# Side chains at the interface of a minibinder and a ubiquinone-binding protein

The target was a ubiquinone-binding protein from Gammaproteobacteria.

Target sequence: MTTLSRHAIVGYTPAQMYRLVNDIDLYPQFLPWCRDSQILDQNEVEIIASISIAKGPLQHSFTTRNVLQHNESMEMTLINGPFKRLYGRWQFIPHDGEHGCHIKLEIDFEFSSKLIAIALDPIFTQIASSLVDAFCQRASQLYGHNSD

Starting binder sequence: SLKIISDDDLYGLMDRLLDEMEEKFGGDADKMRSFLNGHIVEAKDKNGNTIFKLKDENGEDVIVFTKKQHKVVMRLLEERIARIRQ

Modelled complex:
């Protein structure tokens, strides 16, 4: 079982960062490992999404349930995929009087097969470890370049 | 379908796999050989070229590799076994 935690402080609001993480169907636009993503079902309190990864030997799809607290958190659990367990939790905490955001990600995972785990743990760990930075970079691209 | 694994990823994977096999089998050469050969399957790609697949306990493909890479896999196994016996 692999557990990791990442965080950053950015000059974008919790709502801005929440929106980027919530827009799961846009992931292929800026996450190079994300071959495809689909929102299968969505309401105000949850999103069911399918994500297809392609990075080195990791070429797998999985489906998650994402429980939402608007502009505050997104909690991911596994519905279907090559895992025994998969859990993630995003938090979007106001910083500097709500002009900024302390974005945090916690992930726990374990692959269902021992041989798959040997092959893929380092790759999925690399993907998971890069997520906070990837979303911060995307925020800079979308929000940091105002045009008239 | 899975793409052919890169050489760098193959070396990294094999290093980790051989560590796990050595621990699991206490460095027993015959058990290590039997395990690895039992998870490798020869196949053909869509153009008829020989390829190899590493399969997991459930029969799912983990990686796909070339005939040249298969030789590397078997060399790395024998090098590990030789190192253990010294």
């Amino acid at each position: 079982m692999t557990t990791l935690s990442r965080h950053a402080i950015v000059g974008y609001t919790p709502a801005q960062m929440y929106r980027l993480v919530n827009d799961i169907d846009l992931y292929p636009q800026f996450l190079p490992w994300c071959r495809d993503s689909q929102i299968l079902d969505q309401n105000e309190v949850e999103i069911i999404a399918s994500i297809s990864i392609a990075k080195g030997p990791l070429q797998h799809s999985f489906t998650t349930r994402n429980v939402l607290q608007h502009n505050e958190s997104m909690e991911m659990t596994l519905i279907n995929g090559p895992f025994k367990r998969l859990y993630g939790r995003w938090q979007f905490i106001p910083h500097d009087g709500e002009h900024g955001c302390h974005i945090k990600l916690e992930i726990d995972f374990e692959f269902s097969s021992k041989l798959i785990a040997i092959a893929l743990d380092p790759i999925f760990t690399q993907i998971a470890s890069s997520l906070v930075d990837a979303f911060c970079q995307r925020a800079s691209q979308l929000y940091g370049h105002n045009s008239d | 379908s899975l793409k052919i694994i890169s050489d760098d990823d193959l070396y990294g994977l094999m290093d980790r796999l051989l560590d796990e096999m050595e621990e699991k089998f206490g460095g027993d050469a015959d058990k290590m050989r039997s395990f690895l050969n039992g998870h490798i399957v020869e196949a053909k790609d869509k153009n008829g070229n020989t390829i190899f697949k590493l399969k997991d306990e459930n029969g799912e493909d983990v990686i796909v590799f070339t005939k040249k890479q298969h030789k590397v896999v078997m060399r790395l196994l024998e090098e590990r076994i030789a190192r253990i016996r010294q």

All structures and binding outcomes here were computed, and none was checked by experiment.

## The binder's helices and second strand

Given H39Y, in its second helix, the starting binder was predicted to bind worse. His39 had rested against the target's Leu115, whereas the mutant could not be placed on the target with confidence. The larger ring may have fitted poorly there. The starting design remained the template, the best design so far and the basis for the next mutant.

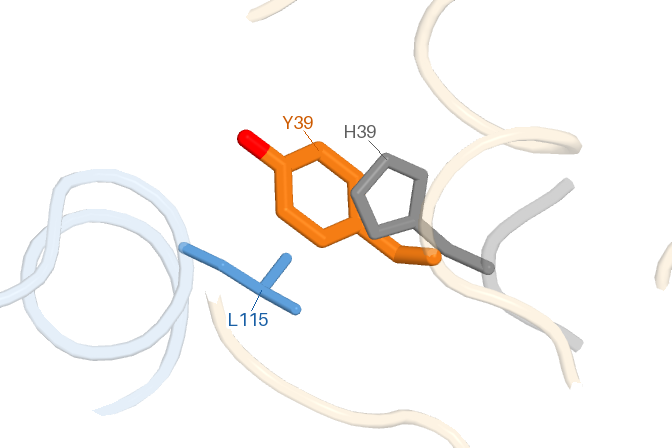
H39Y beside the target's Leu115, with the old side chain gray, the new one orange and target residues blue. These views use one predicted model apiece and draw its polar contacts as dashes; the discussion ignores those that don't recur across predictions.

It seemed that K55F, in the binder's second strand, left predicted affinity lower. Lys55 had only grazed the target's Leu115, and the mutant gave no reliable bound structure, so the contacts did not explain the loss.

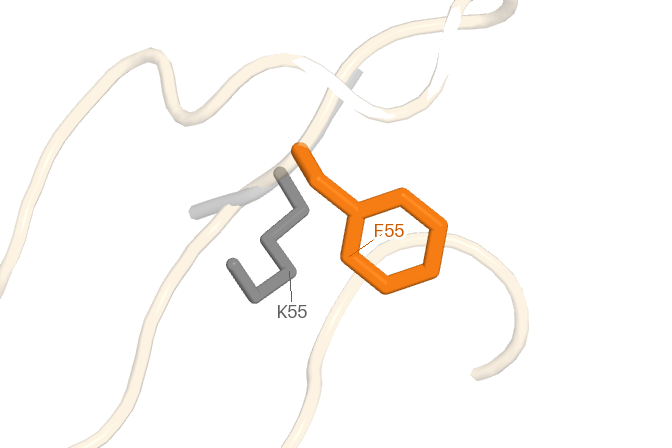
K55F, with no target residue near enough to be drawn.

R16M, in the first helix, rendered the binder less potent in the prediction. Arg16 had hydrogen-bonded to the backbone of the target's Ile118 and Ala119 and leaned on its Pro122. A methionine side chain cannot donate such bonds, which may be why the mutant's placement was uncertain.

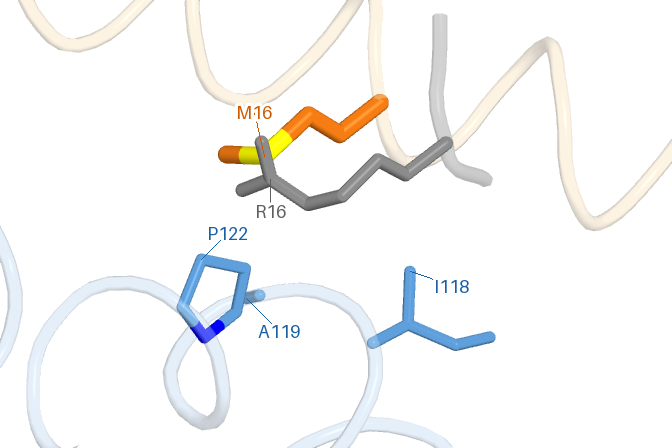
R16M with the target's Ile118, Ala119 and Pro122.

The L13I mutant, altered in the same helix, was predicted to outperform the template and replaced it. Leu13 had packed against the target's Ala119; Ile13 kept that contact and also reached the target's Pro57. Isoleucine branches closer to the backbone than leucine, which probably put the same nonpolar bulk where both partners could meet it.

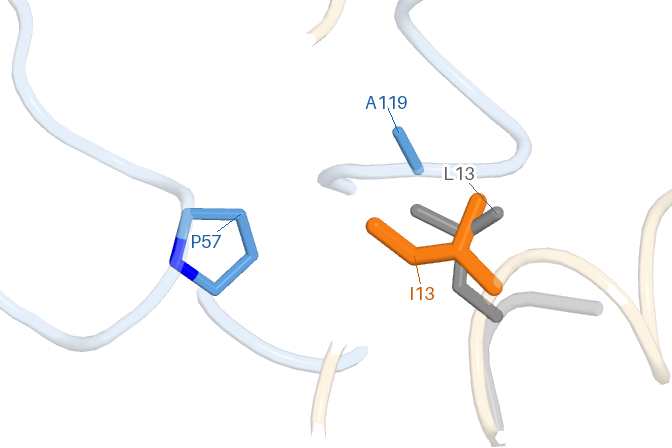
L13I with the target's Pro57 and Ala119.

Given I13M, the new template was expected to bind far worse. Where Ile13 had bridged the target's Pro57 and Ala119, methionine yielded no trustworthy complex. Since leucine, isoleucine and methionine are all hydrophobic, shape appeared to matter here.

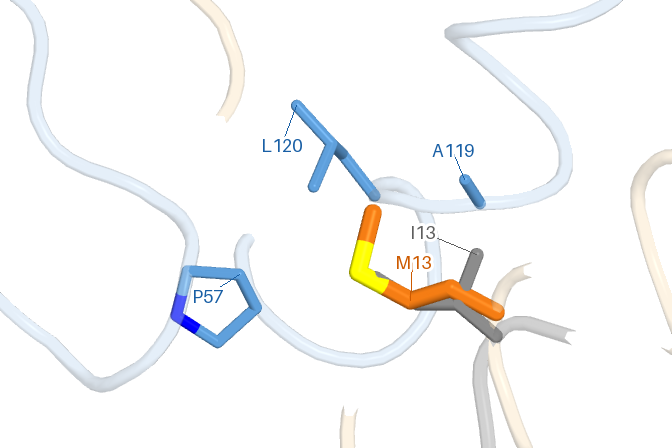
I13M with the target's Pro57, Ala119 and Leu120.

## The binder's N-terminal loop

D9N appeared to leave computed affinity far lower. The binder's Asp9 had merely brushed the target's Gly56 and Pro57, and the mutant had no dependable placement. Asparagine keeps aspartate's size but drops its charge; those faint contacts did not reveal why that mattered.

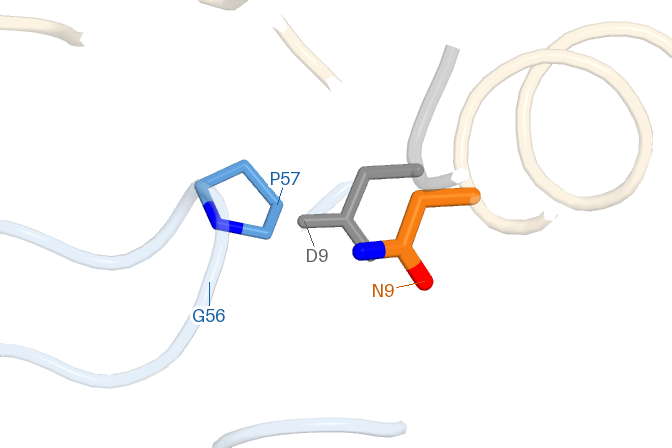
D9N with the target's Gly56 and Pro57.

D9E made the binder less potent in the model. Yet the longer Glu9 packed against the target's Pro57, and the binder's Leu2 gained contact with the target's Gln59, so the contacts did not account for the loss. Glutamate cost less than asparagine, suggesting that both negative charge and a short side chain were useful.

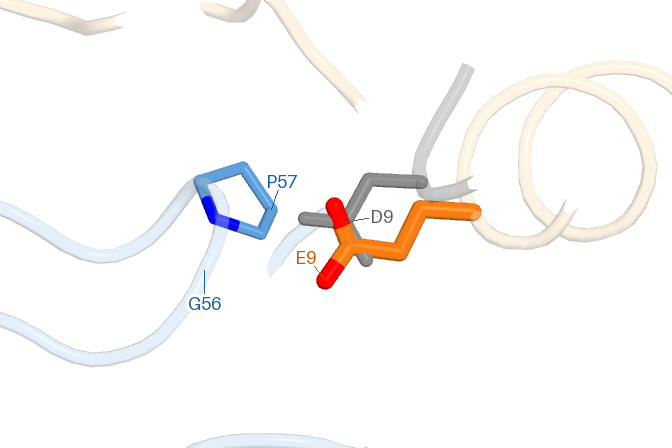
D9E with the target's Gly56 and Pro57.

The K3P mutant performed better than the template in the prediction and was carried forward. Lys3 had only skimmed the target's Gln59, whereas Pro3 settled against it, as did the binder's Leu2. Proline restricts backbone rotation and may have steadied this loop beside the target's strand.

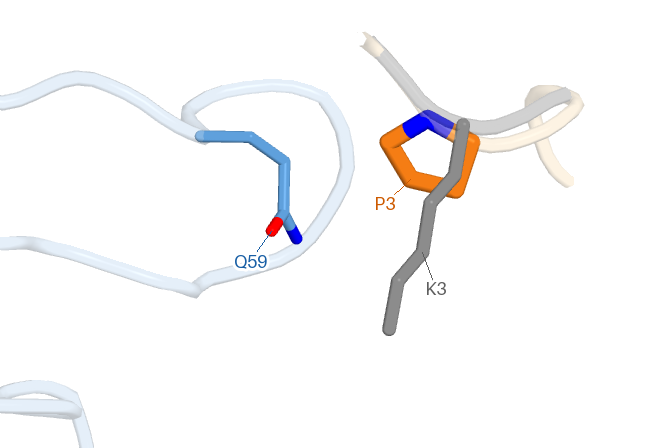
K3P with the target's Gln59.

## Around the target's Leu115 helix and Pro57 loop

With the loop mutation D56E, the binder was predicted to bind far worse. Asp56 had hydrogen-bonded to the target's Ser113 and packed against that residue, Leu115 and Ile116. Glu56 bonded to the Leu115 backbone instead and lost Ile116, while the binder's Glu57 lost its bond to the target's Lys114 backbone. One extra methylene apparently disturbed a closely fitted network.

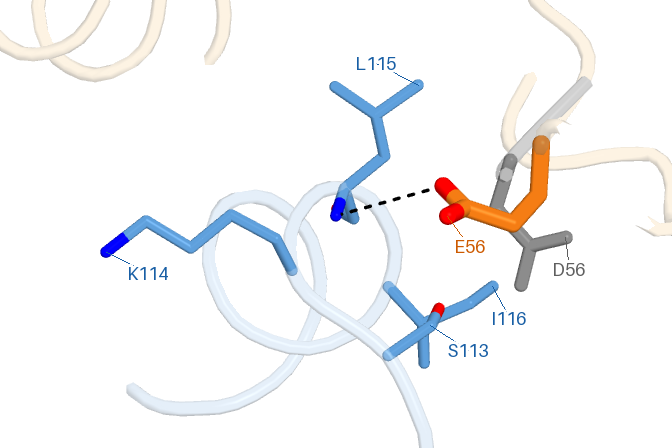
D56E with the target's Ser113, Lys114, Leu115 and Ile116.

E57Y, in the same loop, seemed to leave modelled affinity much lower. Glu57 had touched the target's Ser113 and hydrogen-bonded to its Lys114 backbone, but Tyr57 made no lasting contact. The target's Ile116 also traded the binder's Asp56 for Glu60 as a packing partner. Carboxylates suit the exposed backbone amides at the start of a helix, a role tyrosine probably could not fill.

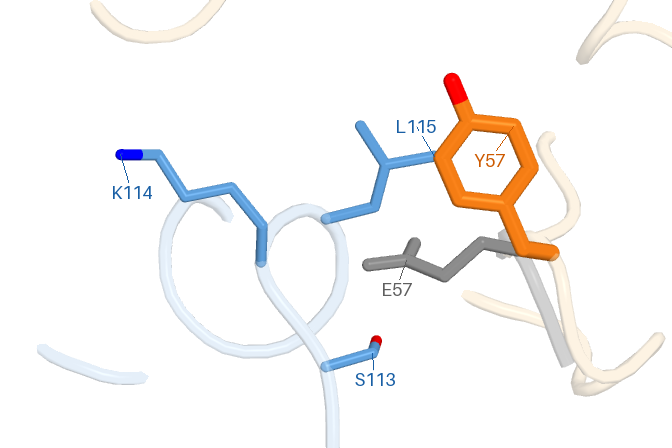
E57Y with the target's Ser113, Lys114 and Leu115.

K55L rendered the binder neither more nor less potent in the prediction, and the template kept lysine. Both side chains only grazed the target's Leu115. This strand position thus tolerated losing its charge, hinting that phenylalanine's earlier difficulty lay in its bulk or shape.

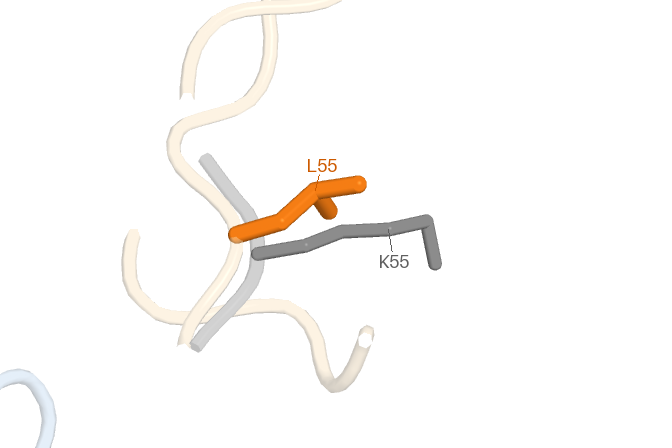
K55L, with no target residue near enough to be drawn.

The I63D mutant, changed in the third strand, was computed to perform far worse than the template. Ile63 had made only glancing contact with the target's Pro57, and the mutant could not be positioned reliably. Aspartate is charged and a poor strand former, so it may have unsettled the binder's own fold.

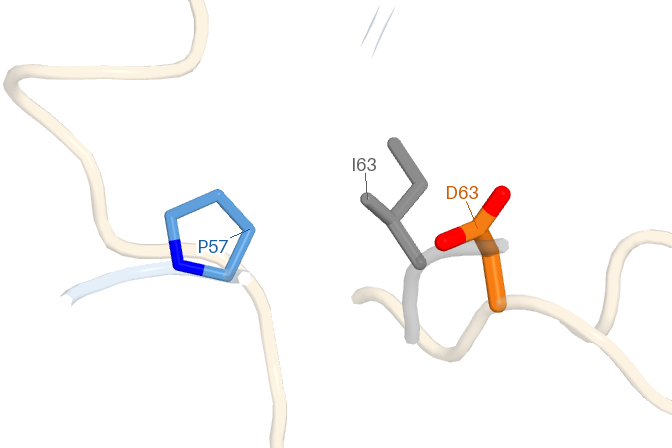
The I63D mutant laid onto the earlier design's pose, with the target's Pro57.

Given R16K, the binder was expected to bind far worse. Lys16 only brushed the target's Ile118 and Pro122, without arginine's bonds to the backbone of Ile118 and Ala119. Neither lysine's charge nor methionine's nonpolar chain had sufficed, which pointed to arginine's guanidinium group and its several hydrogen-bond donors.

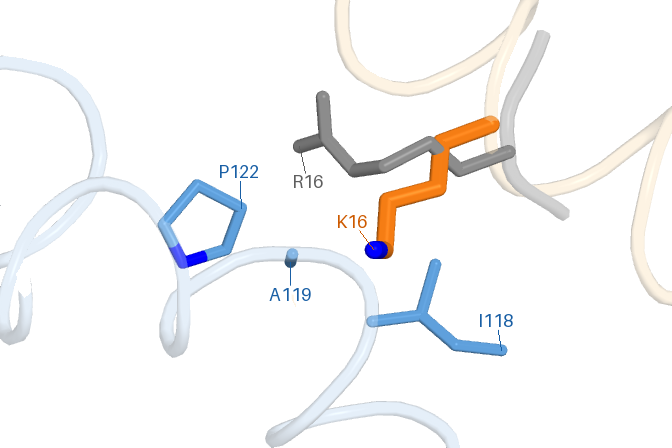
R16K with the target's Ile118, Ala119 and Pro122.

It seemed that V62T, in the third strand, left predicted affinity far lower. Val62 had nestled against the target's Leu115 and Ile116; the mutant gave no convincing bound arrangement. Threonine swaps a methyl for a hydroxyl, which was probably costly to bury against those nonpolar side chains.

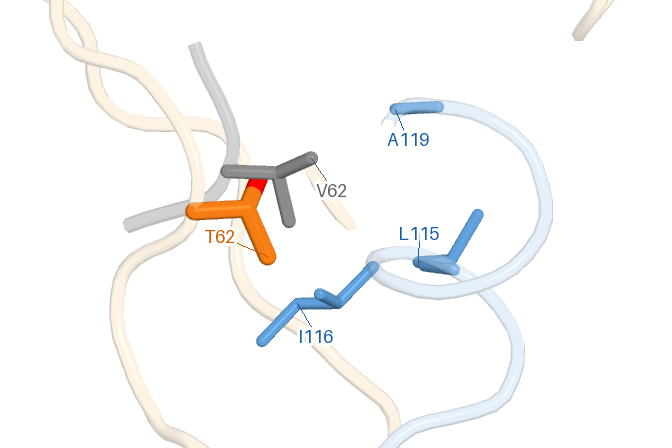
V62T with the target's Leu115, Ile116 and Ala119.

## The rim and center of the interface

I5R, in the N-terminal loop, rendered the binder more potent in the model and joined L13I and K3P in the template. Neither Ile5 nor Arg5 held a steady contact with the target, but the binder shifted. Its Leu10, Ile13 and Glu20 gained packing against the target's Pro57, Leu58 and Lys114, respectively. Meanwhile, its Leu2 and Pro3 left the target's Gln59, and its His39 left the target's Leu115. The benefit appeared indirect, and the contacts did not show how arginine brought it about.

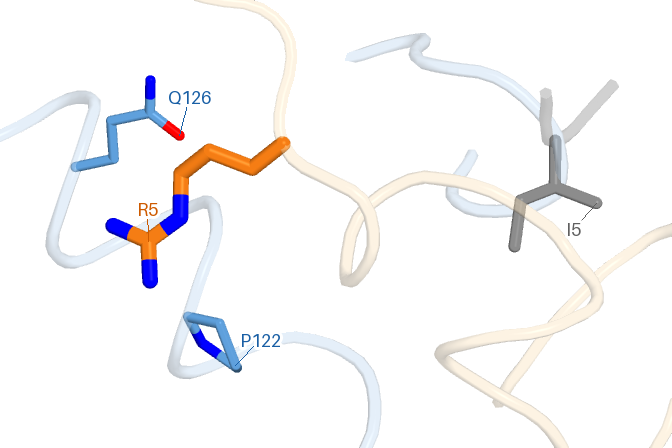
I5R, with the old binder laid onto the new pose and the target's Pro122 and Gln126 drawn.

The loop mutant E60D was predicted to perform on par with the template and was not adopted. Glu60 had hydrogen-bonded to the target's Ser112, whereas the shorter Asp60 only skimmed the target's Ile116. That bond seemed dispensable, perhaps because water could replace it.

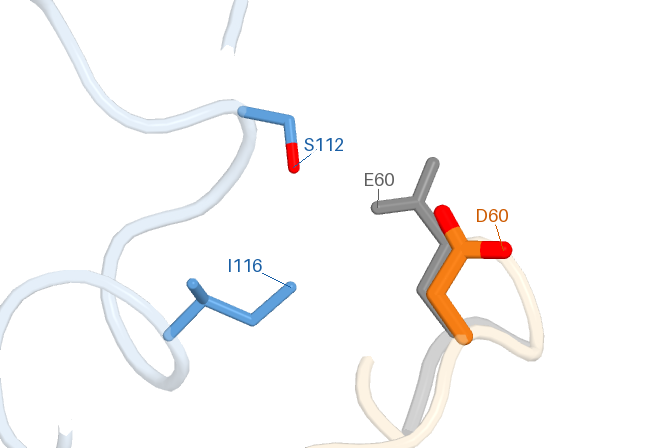
E60D with the target's Ser112 and Ile116.

With I13W, the binder was expected to bind far worse. Ile13 had contacted the target's Pro57, Leu58 and Ala119, but Trp13 lay against Ile118 and Ala119. Although the binder's His39 regained the target's Leu115, the target's Pro57 lost both its packing with the binder's Leu10 and its backbone hydrogen bond with the binder's Val64. The bulky indole probably pried the binder away from that loop.

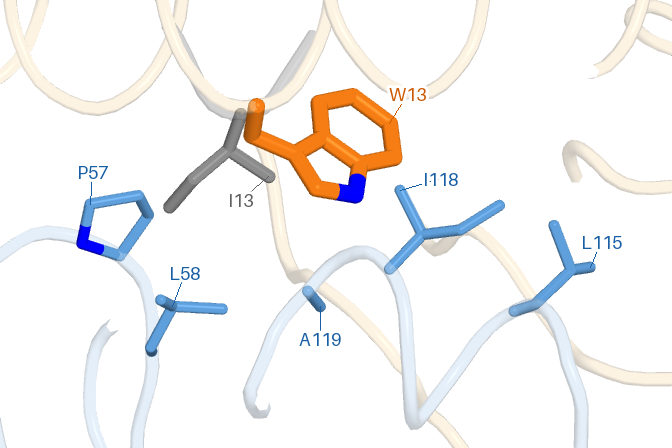
I13W with the target's Pro57, Leu58, Leu115, Ile118 and Ala119.

## The interface as a whole

The best design carried K3P, I5R and L13I. It was predicted to bind far better than the start, through a confidently modelled interface.

Final binder sequence: SLPIRSDDDLYGIMDRLLDEMEEKFGGDADKMRSFLNGHIVEAKDKNGNTIFKLKDENGEDVIVFTKKQHKVVMRLLEERIARIRQ

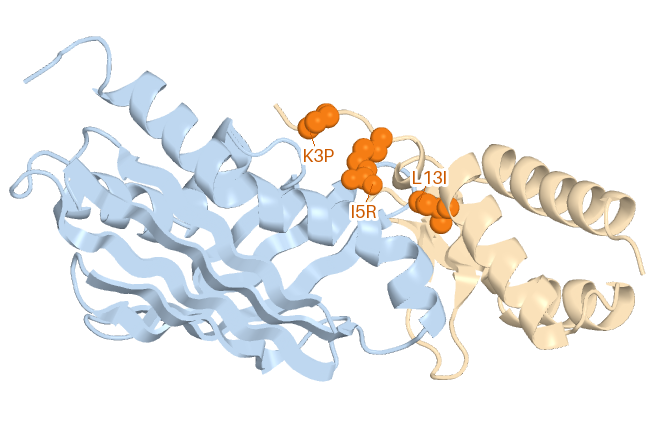
The final complex, with the target pale blue, the binder pale orange and side chains that differ from the start as orange spheres.

The predictions favored a binder that covered both the target's Pro57 loop and its Leu115 helix with well-fitted nonpolar side chains. The binder's Ile13 bridged the two, with Leu10 and Ile63 against the loop and Leu17, Phe35 and Val62 against the helix. The backbones of its Val62 and Val64 added hydrogen bonds to the target's His60 and Pro57.

Around that core, they favored arginine at binder position 16 to bond to the target's backbone, and aspartate at 56 and glutamate at 57 near the target's Ser113. The binder's Glu20 formed a salt bridge with the target's Lys114, though no mutant tested it. Proline at 3 and arginine at 5 were preferred, although neither held a steady contact in the final complex.

The predictions disfavored methionine or tryptophan at binder position 13, polar replacements at 62 and 63, and the aromatic residues tried at 39, 55 and 57. They also argued against assuming that a conserved charge makes a mutation safe: E60D was tolerated, but D9E lowered predicted affinity, and R16K and D56E lowered it sharply.